# Fitting a Nanobody to the Helices of a Nucleotidyltransferase

How does a protein grip a surface where greasy and charged side chains sit side by side? This site on a nucleotidyltransferase from Eubacteriales is mostly helical, and it mixes leucine, isoleucine and valine with acids, lysine, serine and histidine. Burying nonpolar surface is generally favorable, but a polar group stripped of water needs a new partner. Our binder, a nanobody, has to manage both.

Target sequence: MKKFEHYCSNLNVLSRAGQEDLTNEFIIGGIIDKFHIQFELGWKVLKELLKYEGRQEGNTGSPREILKAAYSIYGFLDEEIWLSMLKSRNSMTNIYDGIEAQKLVHVILDSYIPEFIRLRDNLQKRYPSLVETL

Starting binder sequence: QVQLQESGGGLVQPGGSLRLSCAASGSTISRNINGWYRQVPGKERELVATIGVKGRTIFADSARGRFTISRGNAKNTVYLQMNNLKPEDTAVYYCWSISPLDPTPFTWGQGTQVTVSS

Computed backbone of the complex, before any changes:
Amino acid sequence: MKKFEHYCSNLNVLSRAGQEDLTNEFIIGGIIDKFHIQFELGWKVLKELLKYEGRQEGNTGSPREILKAAYSIYGFLDEEIWLSMLKSRNSMTNIYDGIEAQKLVHVILDSYIPEFIRLRDNLQKRYPSLVETL
Amino acid sequence: QVQLQESGGGLVQPGGSLRLSCAASGSTISRNINGWYRQVPGKERELVATIGVKGRTIFADSARGRFTISRGNAKNTVYLQMNNLKPEDTAVYYCWSISPLDPTPFTWGQGTQVTVSS
Repeated sequence: MKKFEHYCSNLNVLSRAGQEDLTNEFIIGGIIDKFHIQFELGWKVLKELLKYEGRQEGNTGSPREILKAAYSIYGFLDEEIWLSMLKSRNSMTNIYDGIEAQKLVHVILDSYIPEFIRLRDNLQKRYPSLVETL
Repeated sequence: QVQLQESGGGLVQPGGSLRLSCAASGSTISRNINGWYRQVPGKERELVATIGVKGRTIFADSARGRFTISRGNAKNTVYLQMNNLKPEDTAVYYCWSISPLDPTPFTWGQGTQVTVSS
């Protein structure tokens, strides 16, 4: 519940990012920071769900291991997009180059935010008490 | 992997128009985020225009209202239509393409020179 509440709360802010001035350096940085937080919350929610489902991967898995195990259970996940998010989270090049940061913001808006929303909506549907237990 | 070839640059008078083309091979442009940046020697690169997978466009303030960006699906090509050109628009224009699935190697073209005579 707590982790999923934080996931939904951060996503509510992040999902409105496309309404901001996307040429503004501070807006770009804020969107990227919110993405990093959103991704961390997302794979950790999946880790808690793997524990809830009795899966061993939920006990010790790295982000990549958690994502791989989650794909086998949650068919609504887009594996390629989540692995792309992990690569983007691990990259430092967008921090040092304004053009690279703007390119990443496009990827976040067009591809990552929709996948974060898909995760939220499908988890609410599959686990109606998620707000109360996670 | 993806190779990009810019064309359409040249010499034009102030107030004129040019249409830049970026032909792609090795990947389908419609599945990528594409854009243009420009650089004047000795100055920082400027992101001019971008077009997302679903068609969202973003323009630099210097380009907004004068430039448009589009994709030609049949030709696997991205276009930058530049109208009301100013001497400040003189630069080498580069197209770029990134896949949302692997955004960390960016692909660049070789560039095309745009010169707006004063």

Every structure and outcome here is computed, and none has been confirmed by experiment. Numbering runs sequentially along each chain and follows no antibody scheme. Edits are always in the binder, and each variant is compared with its parent, the best design so far.

## CDR2 and CDR3 against the helices

Q: Can you tell me whether R56Y damages the interface?

A: No, predicted binding holds. The binder's R56, in CDR2, only grazes target G18, L109 and D110, and tyrosine just brushes D110. Arginine near aspartate suggests a salt bridge, but none is modelled, so there seems little to lose. The starting design remains the parent.

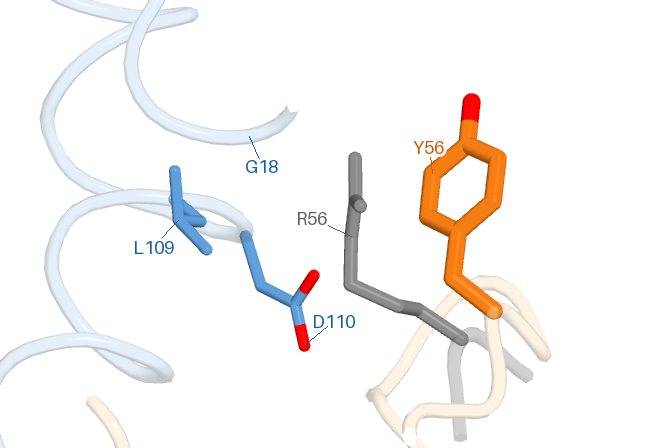
R56Y near target G18, L109 and D110, with the old side chain gray, the new one orange and target residues blue. These views use one predicted model apiece and draw its polar contacts as dashes; the text follows the consensus of the predictions, so the two can differ.

Q: Does T50V with P100Y improve predicted affinity?

A: No, it drops, and the pair is set aside. In the parent, T50 of CDR2 rests on target H106, while P100 of CDR3 makes a backbone hydrogen bond to target S84. The variant cannot be placed reliably. Valine removes a hydroxyl and tyrosine replaces a rigid proline with a bulky ring, so either could be responsible.

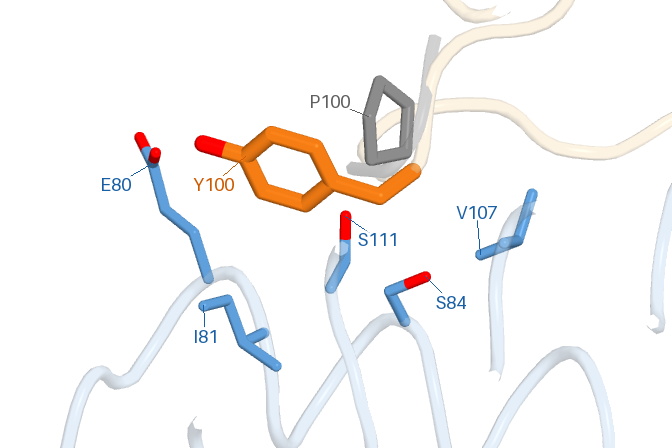
P100Y with target E80, I81, S84, V107 and S111.

Q: Would ordering W96Q with P100I give us a better binder?

A: No, a worse one is predicted, with no trustworthy position on the target. The binder's W96, in CDR3, lies against target K103, whose long hydrocarbon stem can suit an aromatic face. Glutamine gives up that face, but losing the proline may also matter.

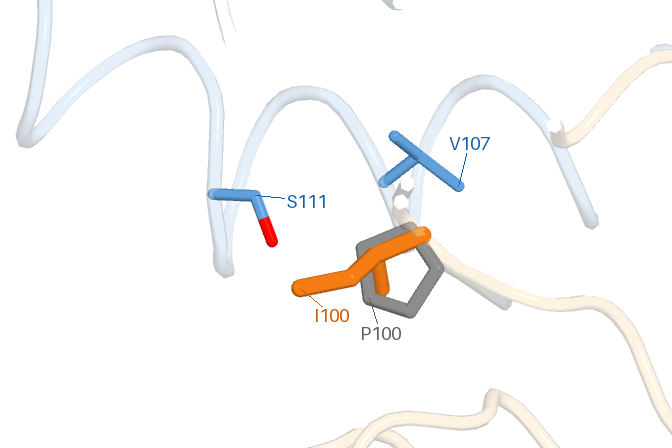
P100I beside target V107 and S111.

Q: Does predicted binding rise after L101M?

A: No, it falls. The binder's L101, in CDR3, nestles against target E80 and I81, and with methionine the docking becomes uncertain. Both side chains are hydrophobic, so this lone edit suggests that leucine's branched shape fits better than a flexible, unbranched chain.

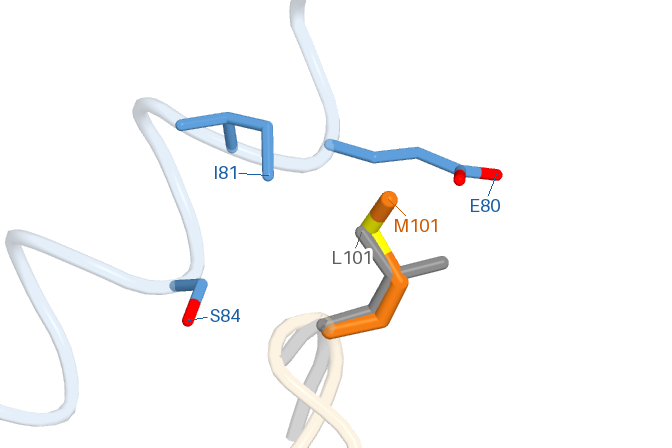
L101M beside target E80, I81 and S84.

## CDR1 and CDR3 around target V107

Q: Is I33Q with L101V bad news for binding?

A: Yes, binding is expected to suffer. The binder's I33, in CDR1, covers target H106 and V107, and the variant finds no convincing fit. Glutamine makes that contact polar, while valine shortens the reach toward target E80 and I81. We cannot divide the blame.

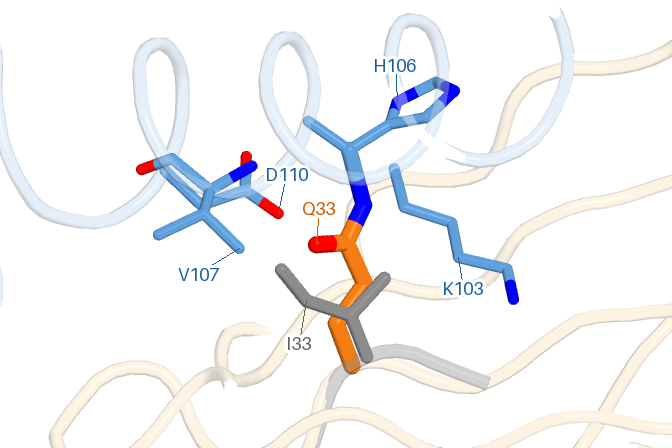
I33Q with target K103, H106, V107 and D110.

Q: In which direction does I33T shift predicted affinity?

A: Neither; it is about unchanged, and the parent keeps isoleucine. Threonine holds on to target H106 but lets go of V107. It branches close to the backbone as isoleucine does, which may preserve the more useful part of the contact.

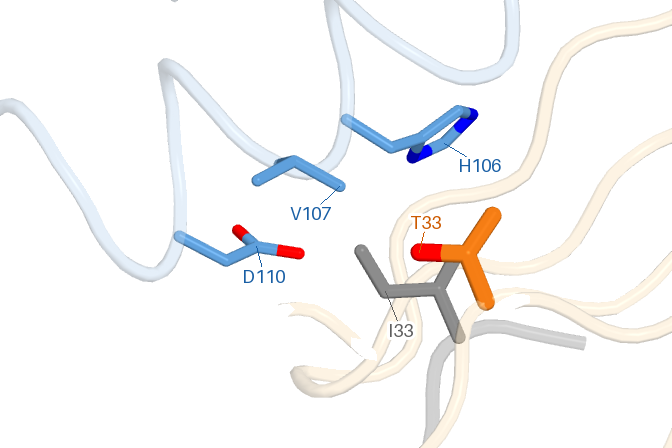
I33T beside target H106, V107 and D110.

Q: Does W96E with P103T damage the interface?

A: Yes, predicted binding suffers, and no dependable arrangement emerges. You might expect glutamate to pair with target K103, where tryptophan rests in the parent, but opposite charges do not guarantee a gain. The binder's P103, in CDR3, only skims target S84, S88 and Y112, yet replacing it could loosen the loop, so the cause stays open.

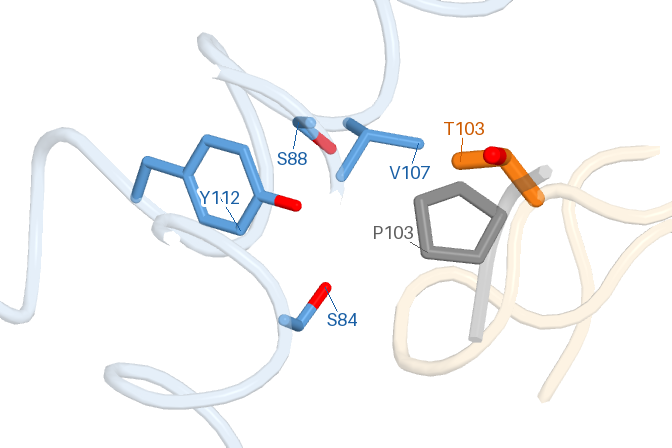
P103T with target S84, S88, V107 and Y112.

Q: Could you tell me whether I33R improves predicted affinity?

A: No, it drops. Isoleucine's contact with target H106 and V107 gives way to an unresolved complex, even though the acidic target D110 is nearby. Since threonine is tolerated here, arginine's length or charge is a likelier problem than polarity alone.

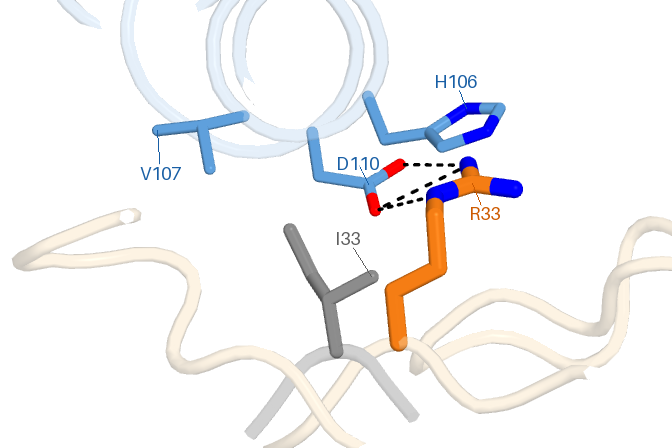
I33R beside target H106, V107 and D110.

## The flank of CDR2 and the neighboring loops

Q: Would ordering I58N give us a better binder than we have now?

A: Yes, a better one is predicted, and it becomes the parent. The binder's I58, in CDR2, touches target L22 and H106, whereas asparagine has no lasting partner. Elsewhere, binder Y37 gains a hydrogen bond to target Q102, binder W108 meets target I99, and binder L47 leaves target Q102. The benefit may therefore come from the nanobody settling differently on the helices.

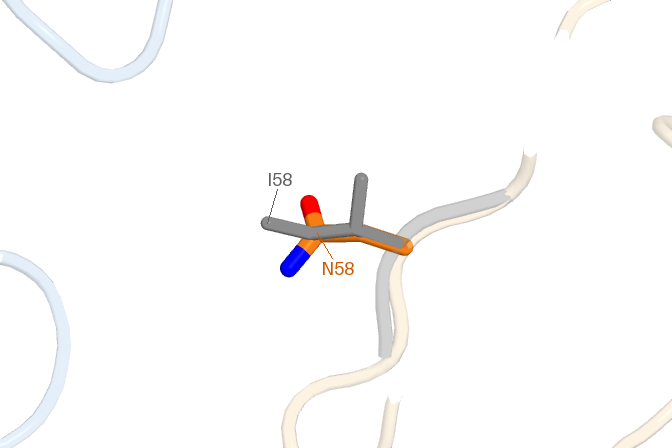
I58N, with the old binder laid onto the new pose and no target residue close enough to draw.

Q: Does predicted binding rise after G52K with P103Q?

A: No, it falls steeply, and the binder's placement becomes unreliable. In the parent, G52 of CDR2 brushes target D110, and binder P103 lightly touches target S84, S88, V107 and Y112. Glycine permits unusual backbone turns and proline restricts them, so either edit could distort a loop despite those faint contacts.

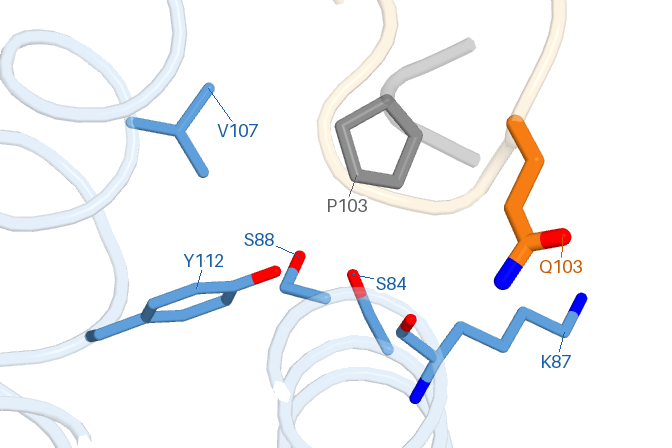
P103Q, with the variant laid onto the earlier design's pose, near target S84, K87, S88, V107 and Y112.

Q: Frankly, is I33T with I98S bad news for binding?

A: Yes, predicted binding suffers badly, with no clear docking. In this parent, I33 contacts target H106, V107 and D110, and I98 of CDR3 leans on target K103 and V107. Both edits strip nonpolar surface from the same stretch of helix. The earlier tolerance of I33T casts suspicion on I98S or the combination, but that result comes from a different parent.

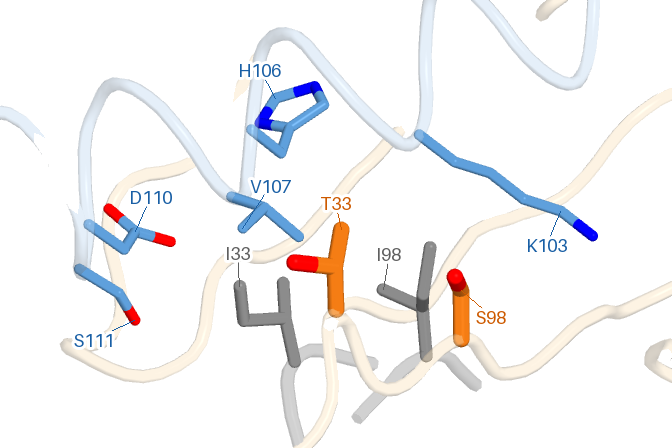
I33T and I98S with target K103, H106, V107, D110 and S111.

Q: Which way does L101N with P103I shift predicted affinity?

A: Sharply downward, and the complex is left undefined. Asparagine puts a polar amide where leucine meets target E80 and I81, a position already sensitive to methionine. Isoleucine replaces the lightly engaged proline with a side chain branched near the backbone. Neither effect is isolated.

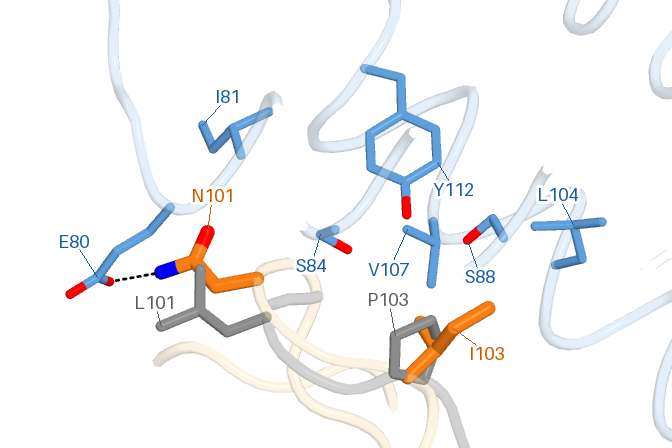
L101N and P103I with target E80, I81, S84, S88, L104, V107 and Y112.

Q: Would you say T28I damages the interface?

A: Yes, modelled binding suffers, and the variant has no assured position. The binder's T28, in CDR1, makes no consistent contact with the target, so the contacts do not explain this result.

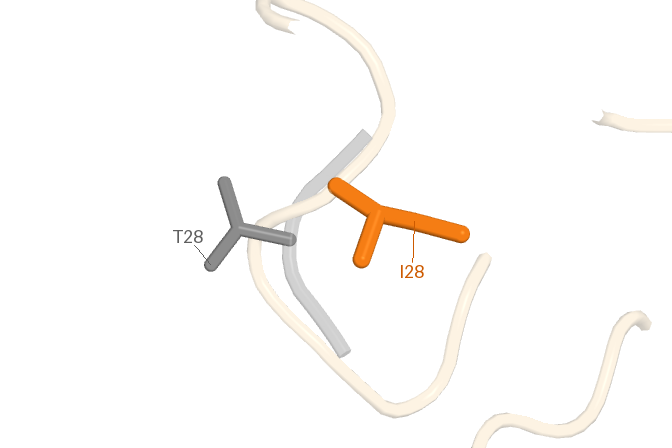
T28I, with no target residue close enough to draw.

## From the base of CDR3 to its tip

Q: Does W96F improve predicted affinity?

A: Yes, it improves, and W96F joins I58N in the parent. Tryptophan lies on target K103, while the smaller phenylalanine lies on target H106. Binder L47 and I98 also close on that histidine, and binder Y37 hydrogen-bonds to it. In exchange, binder R45 loses its packing with target I99, and binder I98 leaves target V107. Histidine offers both a flat face and hydrogen-bonding nitrogens, and a smaller aromatic plausibly lets the binder gather around it.

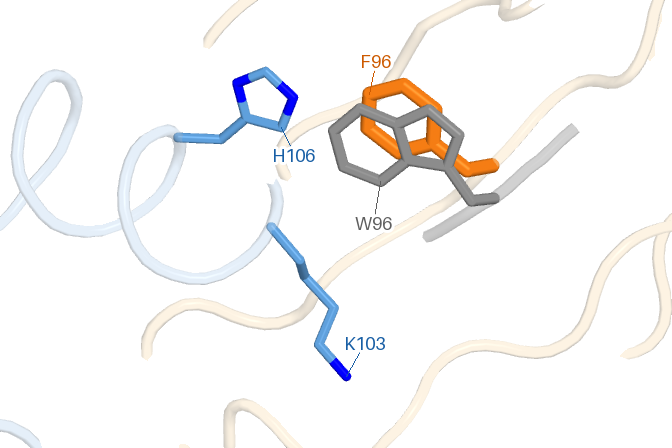
W96F beside target K103 and H106.

Q: Would ordering L101F with F106Y give us a better binder?

A: No, a worse one is expected. Binder F101 still meets target E80 and I81, and binder Y106, in CDR3, rests on target K103 as phenylalanine does. The partners are unchanged and do not explain the loss. Extra bulk or an unpaired hydroxyl are only possibilities.

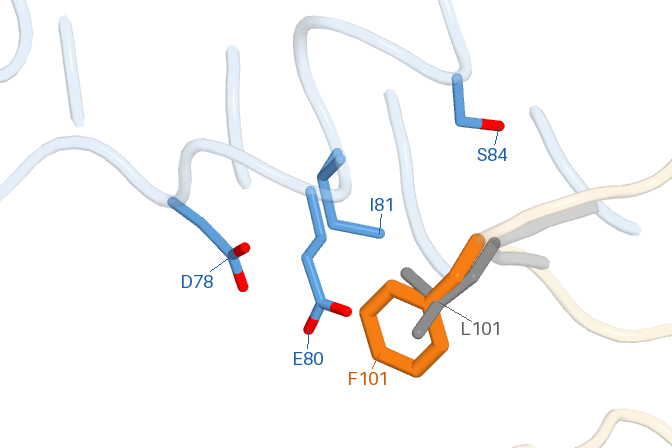
L101F with target D78, E80, I81 and S84.

Q: Does predicted binding rise after V53T with P103L?

A: Yes, it rises greatly, and both edits enter the parent. In CDR2, threonine keeps valine's packing and backbone hydrogen bond with target D110 and adds a side-chain hydrogen bond, as suits a hydroxyl beside a carboxylate. In CDR3, leucine turns proline's glancing contacts into packing against target S88 and L104.

Binder N58 now touches target L22 and hydrogen-bonds to the backbone of target G18. There are possible costs: binder P100 loses its bond to target S84, and binder D61 approaches the similarly charged target D21. Both edits look useful, but neither can claim the gain alone.

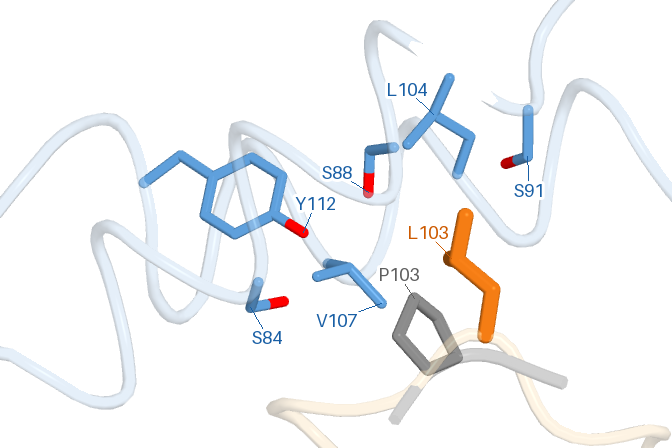
P103L with target S84, S88, S91, L104, V107 and Y112.

Q: Is P100F bad news for binding?

A: Yes, predicted binding suffers severely. The parent's P100 now makes a backbone hydrogen bond to target S111. Phenylalanine instead lies against target E80 and I81, with a backbone bond to target S84. Meanwhile binder T50 leaves target H106, and binder N58 loses target G18 and L22. New contacts in CDR3 apparently come at the expense of CDR2.

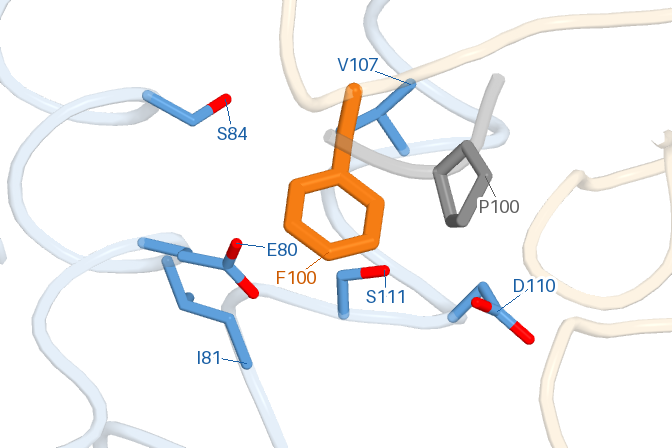
P100F with target E80, I81, S84, V107, D110 and S111.

## The whole interface

The best design carries V53T, I58N, W96F and P103L. It is predicted to bind far better than the starting design, and its interface is modelled with confidence.

Final binder sequence: QVQLQESGGGLVQPGGSLRLSCAASGSTISRNINGWYRQVPGKERELVATIGTKGRTNFADSARGRFTISRGNAKNTVYLQMNNLKPEDTAVYYCFSISPLDLTPFTWGQGTQVTVSS

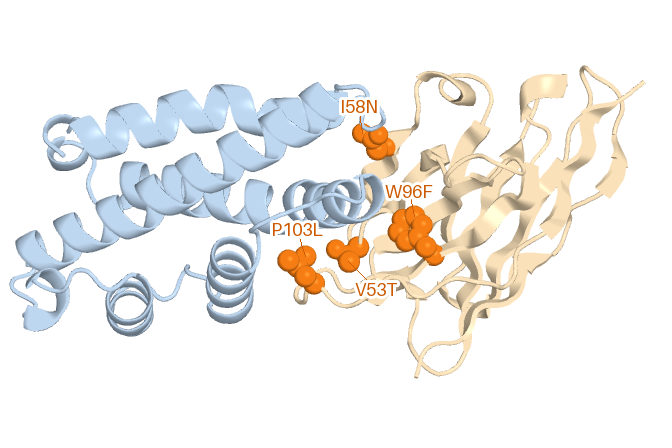
The final complex, with the target pale blue, the binder pale orange and the side chains of V53T, I58N, W96F and P103L as orange spheres.

What does this target want? The predictions favor a binder that surrounds target H106, using I33, L47, T50 and I98 for packing and Y37 for hydrogen bonding. They prefer phenylalanine to tryptophan at binder position 96, perhaps for how it seats its neighbors, since it makes no firm contact in the final complex. Along the same helix, binder F106 and W108 cover target I99.

In CDR3, they favor leucine at 101 against target E80 and I81, and proline at 100. Leucine at binder 103, reaching target S88 and L104, is favored together with threonine at binder 53, which offers a hydroxyl to target D110. At binder 58, asparagine is preferred to isoleucine and ultimately bonds to the backbone of target G18.

The predictions argue against arginine at binder 33, methionine at 101, phenylalanine at 100 and, for unclear reasons, isoleucine at 28. They also discourage polar replacements at binder 96, 98 and 101 and lysine at 52, although that evidence comes only from paired edits.